Student: The target is a DUF86 domain-containing protein, with this sequence: MSRDDAYLLDLLLMAKDAHEFTKNQTRESFLSDRKGQYAVIRCLEVIGEVSKRLSPETIRRFSSIEWSSMARMRDMLIHSYGKVDLDEIWDTVKEDIPHLIATLEPCIDEFERQ

The starting minibinder is: GVAAVLEEFREELEAGLHAIDPDIEQEAFAALGYGFFTIGAFVVLPADNSLYYFSYELEADDEYYEDPEYADSLDEEEAEEAIEDIVAFIAAQ

A model of the two together, with the target as the first chain:
């Protein structure tokens, strides 16, 4: 398993977790679910951090993913000592995460291969 | 080991937040990340029910074992400063 393959697997698993935590929620119920909010925010931080560590070759291979947007997500969470915008978190999970999963999940066997 | 040290800092942060308000809704964490460790908290301010998120990245890899003074100051002094910053911010709200 290459270093980037391990990163992509972690990123995919975090994306799937973020989806799982929100799949049976509405925006309103998510805004009331503190445990779900905490879990999702930590997933998004890992996704953003991993995105910054991927090689240029991997970025080009998966060019349909907007990696700069993924990296900005991590930067917003890490460099913002303040109030969380929960609507932005919800929008990210519902608007951006599905494409990430759809793009990477077909490759999961490759990421896990020795 | 590192897990015990991280838990001590997590507990210290939790206690600092509870000292401001013993009923404060918070979840302090300390965890190992990708070449660093993280200390921080989720805190809900009761006045407006706002969620605040703090996350400080501190060096935790073995690159610092060859300079014990640097490693020591990054592991404990930086963690104490992060805790103080978080607690001071919440206390001022």
């Amino acid at each position: 398993m290459s270093r980037d393959d391990a990163y992509l697997l972690d990123l995919l698993l975090m994306a799937k977790d973020a989806h799982e935590f929100t799949k049976n929620q509405t925006r309103e119920s998510f805004l009331s679910d503190r445990k779900g909010q905490y879990a999702v925010i930590r997933c998004l931080e890992v996704i953003g951090e991993v995105s910054k560590r991927l090689s240029p070759e991997t970025i080009r291979r998966f060019s349909s993913i907007e990696w700069s947007s993924m990296a900005r997500m991590r930067d917003m969470l890490i460099h913002s000592y303040g109030k969380v915008d929960l609507d932005e978190i919800w929008d990210t999970v519902k608007e951006d995460i599905p494409h990430l999963i759809a793009t990477l999940e077909p490759c999961i066997d490759e990421f896990e291969r020795q | 080991g590192v897990a015990a040290v991280l838990e001590e800092f997590r507990e210290e942060l939790e206690a600092g937040l509870h000292a401001i308000d013993p009923d404060i809704e918070q979840e302090a964490f300390a965890a190992l990340g990708y070449g660093f460790f993280t200390i921080g908290a989720f805190v809900v301010l009761p006045a407006d029910n706002s969620l605040y998120y703090f996350s400080y990245e501190l060096e935790a890899d073995d690159e610092y074992y060859e300079d014990p003074e640097y490693a020591d100051s990054l592991d404990e002094e930086e963690a104490e400063e992060a805790i103080e910053d978080i607690v001071a911010f919440i206390a001022a709200q």

Tutor: Every statement about binding here comes from a prediction, with structures and outcomes alike computed rather than measured.

Student: What does the binder mutant F29->L/Y53->F do?

Tutor: It is computed to be neutral, so the start remains the working design. On strand 1, leucine keeps F29's contact with target R42. On strand 3, F53 still lies against target I41, E45 and L77, but loses tyrosine's hydrogen bonds to R42 and E45 and the backbone bond to G82. Those bonds appear dispensable here.

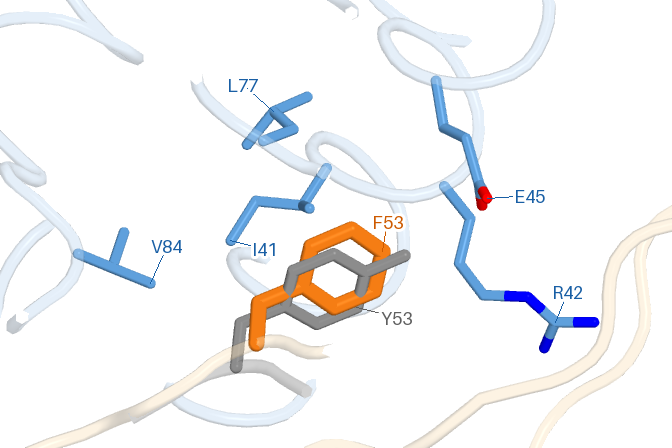
Y53->F beside target I41, R42, E45 and L77, with the old side chain gray, the new one orange and target residues blue. Here and below, any dashes link polar atoms that lie close in one sampled model; some don't hold up in repeat predictions, and the text doesn't count them.

Student: What about Y53->V/E57->R?

Tutor: That pair is computed to be unfavorable and is dropped. Valine keeps the backbone bond to target G82 but no longer reaches R42 or E45. Further along strand 3, R57 trades a salt bridge with target R74 for one with E49, while bringing its positive charge near target R53. The missing ring or that repulsion could be responsible.

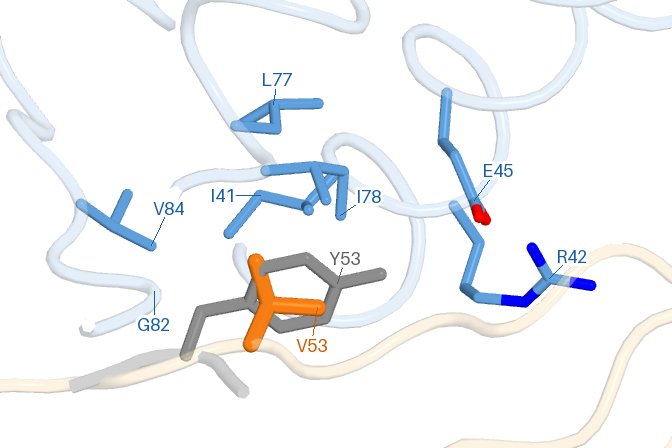
Y53->V among target I41, R42, E45, L77 and V84.

Student: And Y53->H alone?

Tutor: The computed effect is neutral, and tyrosine stays. Histidine retains only the contact with target I41. Since phenylalanine is also tolerated, a ring at this position may matter more than tyrosine's hydrogen bonds.

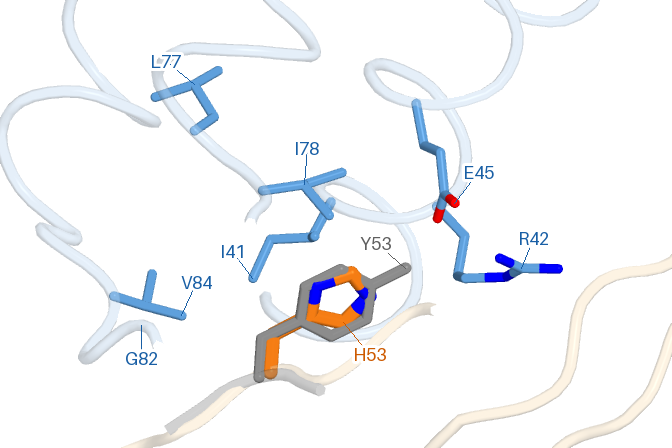
Y53->H with target I41, R42, E45 and G82.

Student: How does E27->R/F42->Y fare?

Tutor: It is computed to be unfavorable, so neither is kept. Binder position 27, on strand 1, still meets target Y38 despite its reversed charge. On strand 2, Y42 holds target Y38 and I41 but loses R42, and binder L51 slips off target Y38. A hydroxyl may suit this largely nonpolar patch poorly, though the charge reversal could also contribute.

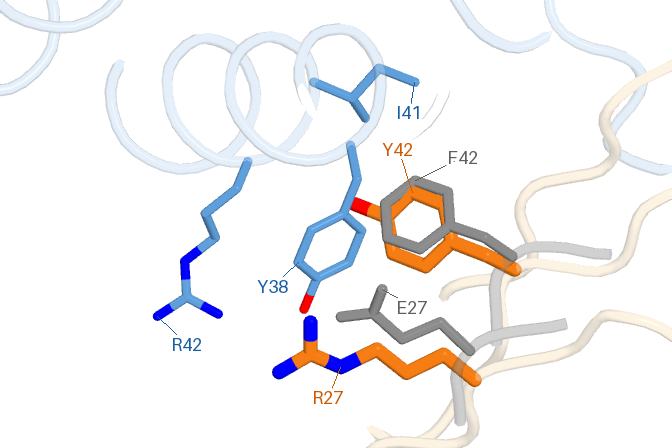
E27->R/F42->Y near target Y38, I41 and R42.

Student: What happens with V87->I?

Tutor: This substitution is computed to be favorable and enters the working design. The position is on the binder's second helix, where neither valine nor isoleucine makes a lasting contact with the target, so the contacts do not explain the gain.

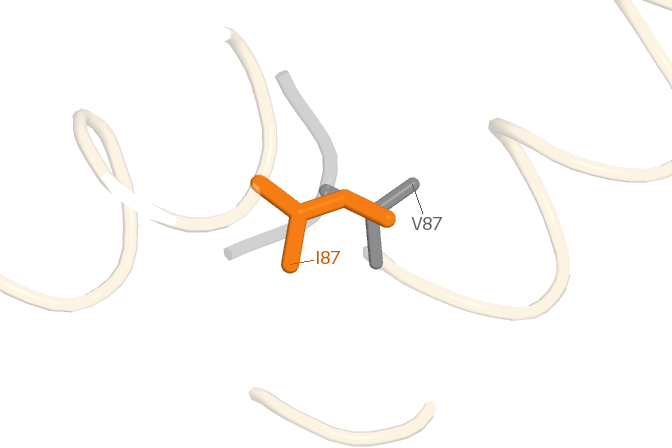
V87->I, with no target residue near enough to be drawn.

Student: With I87 in place, what does F42->Q/F54->Y do?

Tutor: It is computed to be strongly unfavorable and is discarded. Q42 still touches target Y38 and I41 and hydrogen-bonds to the Y38 backbone, but loses R42. Y54, on strand 3, only grazes target Y81 and G82, where F54 has no consistent contact in the working design. A flexible amide probably replaces the broad ring at 42 poorly, although the substitutions are not separated.

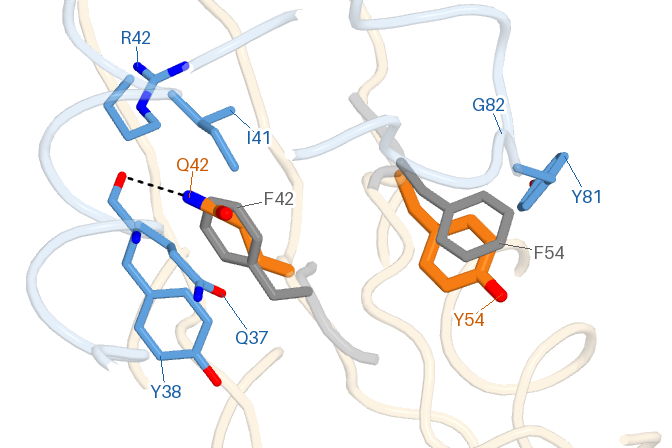
F42->Q/F54->Y with target Y38, I41, R42, Y81 and G82.

Student: And T38->D/F89->E?

Tutor: This mutant is computed to be strongly unfavorable, and it is set aside. In the working design, T38 on strand 2 brushes target R42, and F89 on helix 2 rests against target Y81. The mutant cannot be placed reliably on the target, so its contacts are unknown. The new negative charges might disturb the interface or the binder's own fold.

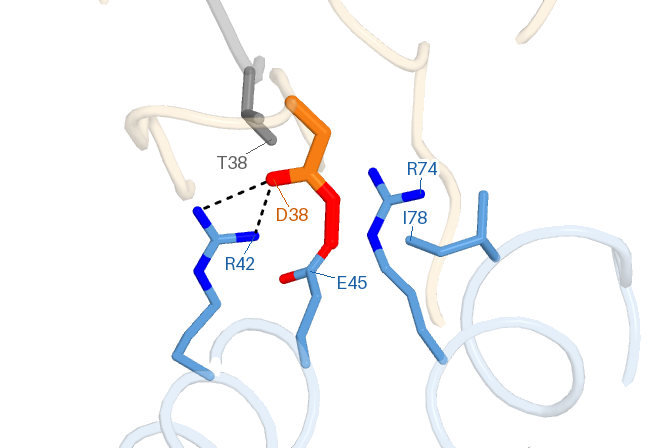
T38->D with target R42, E45, R74 and I78.

Student: What comes of F42->L/L51->M?

Tutor: The computed result is strongly unfavorable, so F42 and L51 remain. L42 reaches target Y38 but loses I41 and R42. On strand 3, M51 keeps its backbone bond to target V84 but leaves Y38 for R34 and L86. Both replacements are hydrophobic, which suggests that shape matters here as well as nonpolar character.

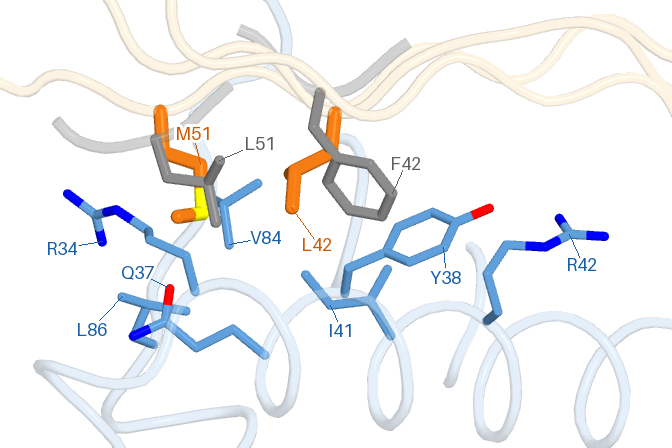
F42->L/L51->M among target R34, Y38, I41, R42, V84 and L86.

Student: How about Y34->I/E57->N?

Tutor: Together they are computed to be favorable, and both join the working design. In a binder loop, I34 gives up hydrogen bonds to target D10 and R53, but nestles against R3, A6 and Y7 and bonds to Y7 through its backbone. Binder E57 sits near the similarly negative target E49, whereas neutral N57 hydrogen-bonds to it. Binder E59 also gains a salt bridge with target R53. Relieved repulsion and a better loop fit are both plausible causes.

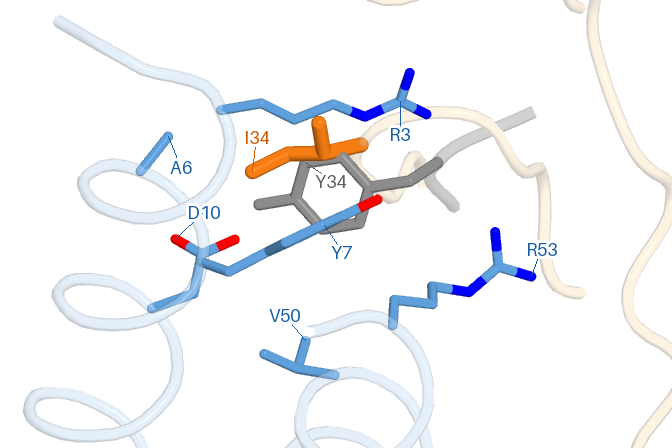
Y34->I beside target R3, A6, Y7, D10 and R53.

Student: What does E27->H/S55->P give?

Tutor: It is computed to be strongly unfavorable and goes no further. H27 preserves the contact with target Y38. On strand 3, P55 touches target I78 but loses serine's hydrogen bond to E45. Proline also lacks a backbone NH and tends to distort strands, making it the likelier cause.

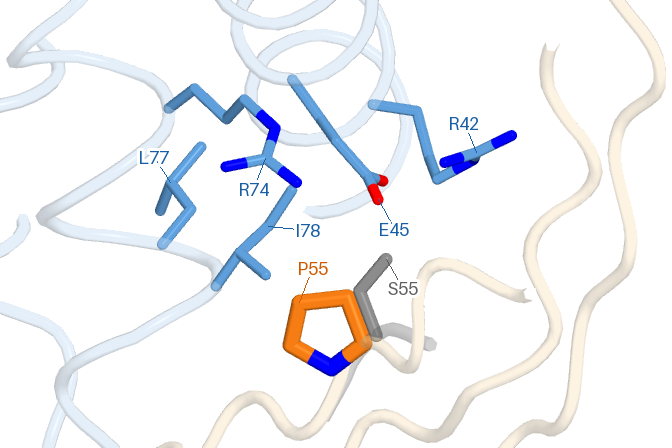
S55->P with target E45, R74 and I78.

Student: And A31->D/F36->Y?

Tutor: This pair is computed to be favorable, and both are carried forward. On strand 1, A31 only skims target R42, while aspartate forms a salt bridge with it. On strand 2, Y36 lies against target E49 and R53 as phenylalanine does. Binder E25 and D48 gain salt bridges to target R34 and K83, respectively, as binder N49 loses its bonds to that arginine. Better charge pairing may explain the gain, but neither substitution can be credited alone.

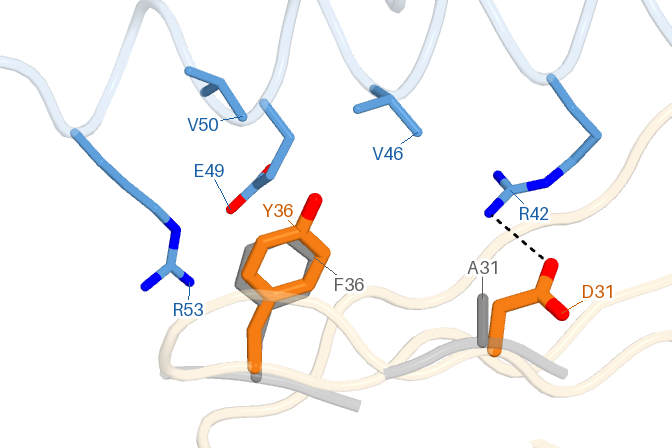
A31->D/F36->Y near target R42, E49 and R53.

Student: What is the effect of I34->S/S50->A?

Tutor: It is computed to be unfavorable, leaving the working design unchanged. S34 gains a hydrogen bond to target D10 and still touches Y7, but loses the A6 contact and the backbone bond to Y7. A50, on strand 3, meets target K83 as serine does. The new polar bond may not repay the loss of isoleucine's nonpolar surface.

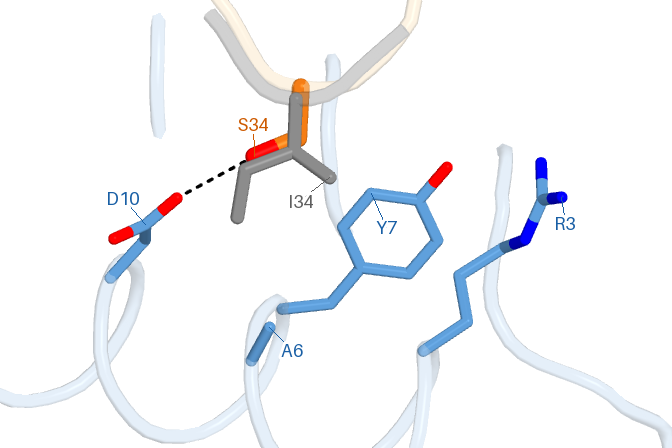
I34->S beside target R3, A6, Y7 and D10.

Student: How does S50->H/L51->V compare?

Tutor: That mutant is computed to be unfavorable and is not adopted. H50 makes only glancing contact with target K83. V51 keeps the backbone bond to target V84 but touches R34 instead of Y38. Valine may be too short for leucine's role, though the weakened contact at 50 could matter too.

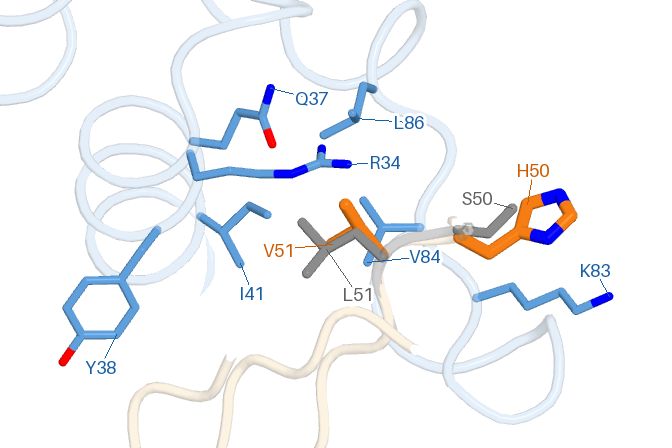
S50->H/L51->V with target R34, Y38, K83 and V84.

Student: What about E27->V/Y36->Q?

Tutor: The pair is computed to be unfavorable, so E27 and Y36 stay. V27 still meets target Y38. Q36 hydrogen-bonds to target R53 but gives up the ring's packing against E49 and R53, and the salt bridges from binder E25 and D48 disappear. Losing either the flat ring or a negative charge could account for this.

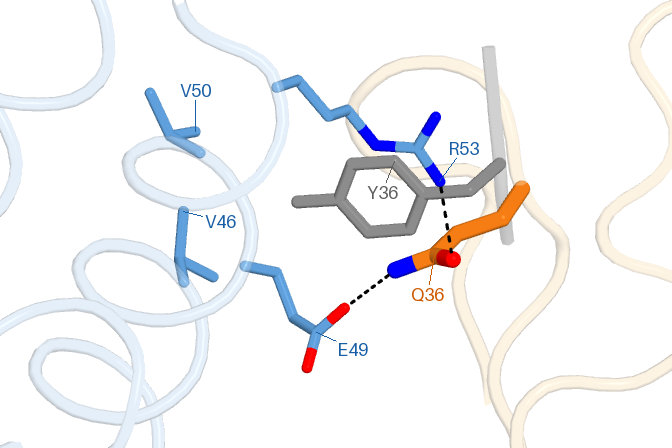
Y36->Q near target V46, E49, V50 and R53.

Student: And L51->F by itself?

Tutor: It is computed to be unfavorable, and leucine is retained. Phenylalanine keeps the contacts with target Y38 and V84, including the backbone bond, and adds I41 and L86, while binder D48 loses its salt bridge to target K83. The contacts do not clearly explain the result, but the ring may be too bulky. Touching more residues need not improve predicted binding.

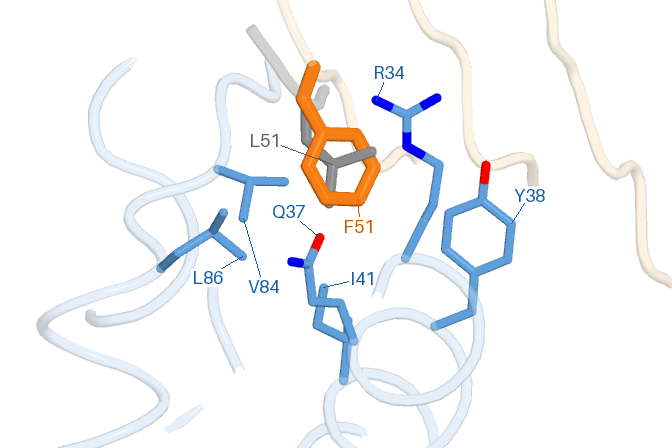
L51->F among target Y38, I41, V84 and L86.

Student: What happens with L51->V/N57->D?

Tutor: This combination is computed to be strongly unfavorable and is dropped. V51 again loses target Y38. D57 forms a salt bridge with target R74 but gives up asparagine's hydrogen bonds to E45 and E49, which a charged aspartate cannot donate. The penalty exceeds that of the earlier V51 mutant, hinting that an acid suits position 57 poorly, though the comparison does not isolate it.

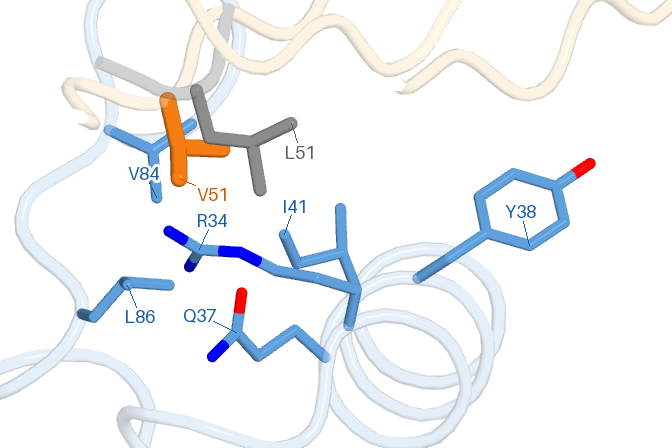
L51->V with target Y38, V84 and L86.

Student: And L51->A/N57->R?

Tutor: The computed outcome is strongly unfavorable, and neither is kept. A51 retains the backbone bond to target V84 and touches L86, but loses leucine's packing against Y38 and V84. R57 pairs with target E49, yet sits near the positive R53 and loses the bond to E45. Binder I34 and F42 also shed contacts. Lost packing and charge repulsion may both contribute.

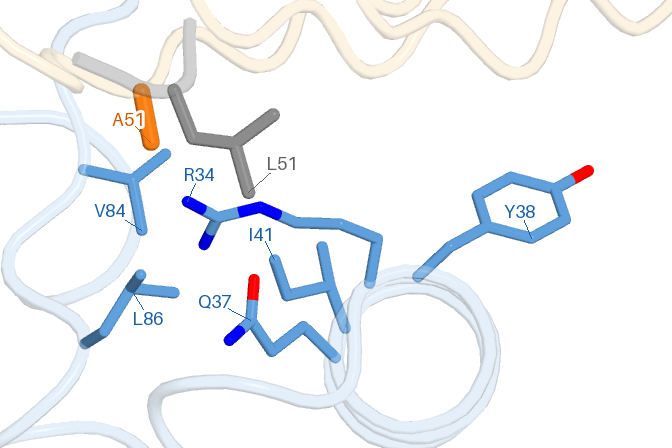
L51->A with target Y38, I41, V84 and L86.

Student: Which design comes out best overall?

Tutor: The working design carrying A31->D/Y34->I/F36->Y/E57->N/V87->I. It is computed to be far more favorable than the start, and its interface is predicted with confidence. Its sequence is: GVAAVLEEFREELEAGLHAIDPDIEQEAFADLGIGYFTIGAFVVLPADNSLYYFSYNLEADDEYYEDPEYADSLDEEEAEEAIEDIIAFIAAQ

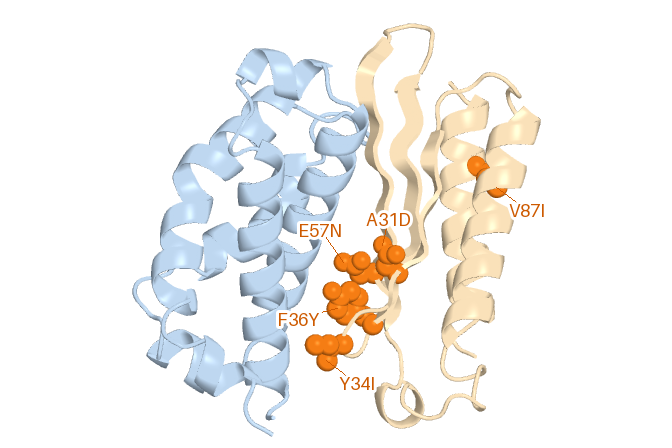
The whole final complex, with the target pale blue, the binder pale orange and side chains that differ from the start as orange spheres.

Student: So what does this target want from a binder?

Tutor: The predictions favor a sheet whose third strand makes backbone hydrogen bonds to target G82 and V84, with closely fitted nonpolar side chains alongside. Binder F42 covers target Y38, I41 and R42, while binder L51 spans target Y38 and V84. Every mutant altering either is computed to be unfavorable, although only L51->F is isolated. Binder position 53 accepts tyrosine, phenylalanine or histidine.

Around that center, the favored designs have an aromatic ring at binder position 36 against target E49 and R53, and isoleucine at binder position 34 against target A6 and Y7. Neutral hydrogen-bond donors, binder S55 and N57, face the acidic patch of target E45 and E49. Binder acids E25, D31, D48, E59 and D62 pair with target R34, R42, K83, R53 and R3, respectively. On the binder's second helix, F89 meets target Y81, and I87 helps predicted binding without a steady contact.

The predictions argue against resizing binder L51 and, less directly because the evidence comes from paired substitutions, against replacing F42, putting proline at 55, placing either charge at 57, or adding acids at 38 and 89 together. A new hydrogen bond or salt bridge is best judged alongside the packing it displaces and the charges that surround it.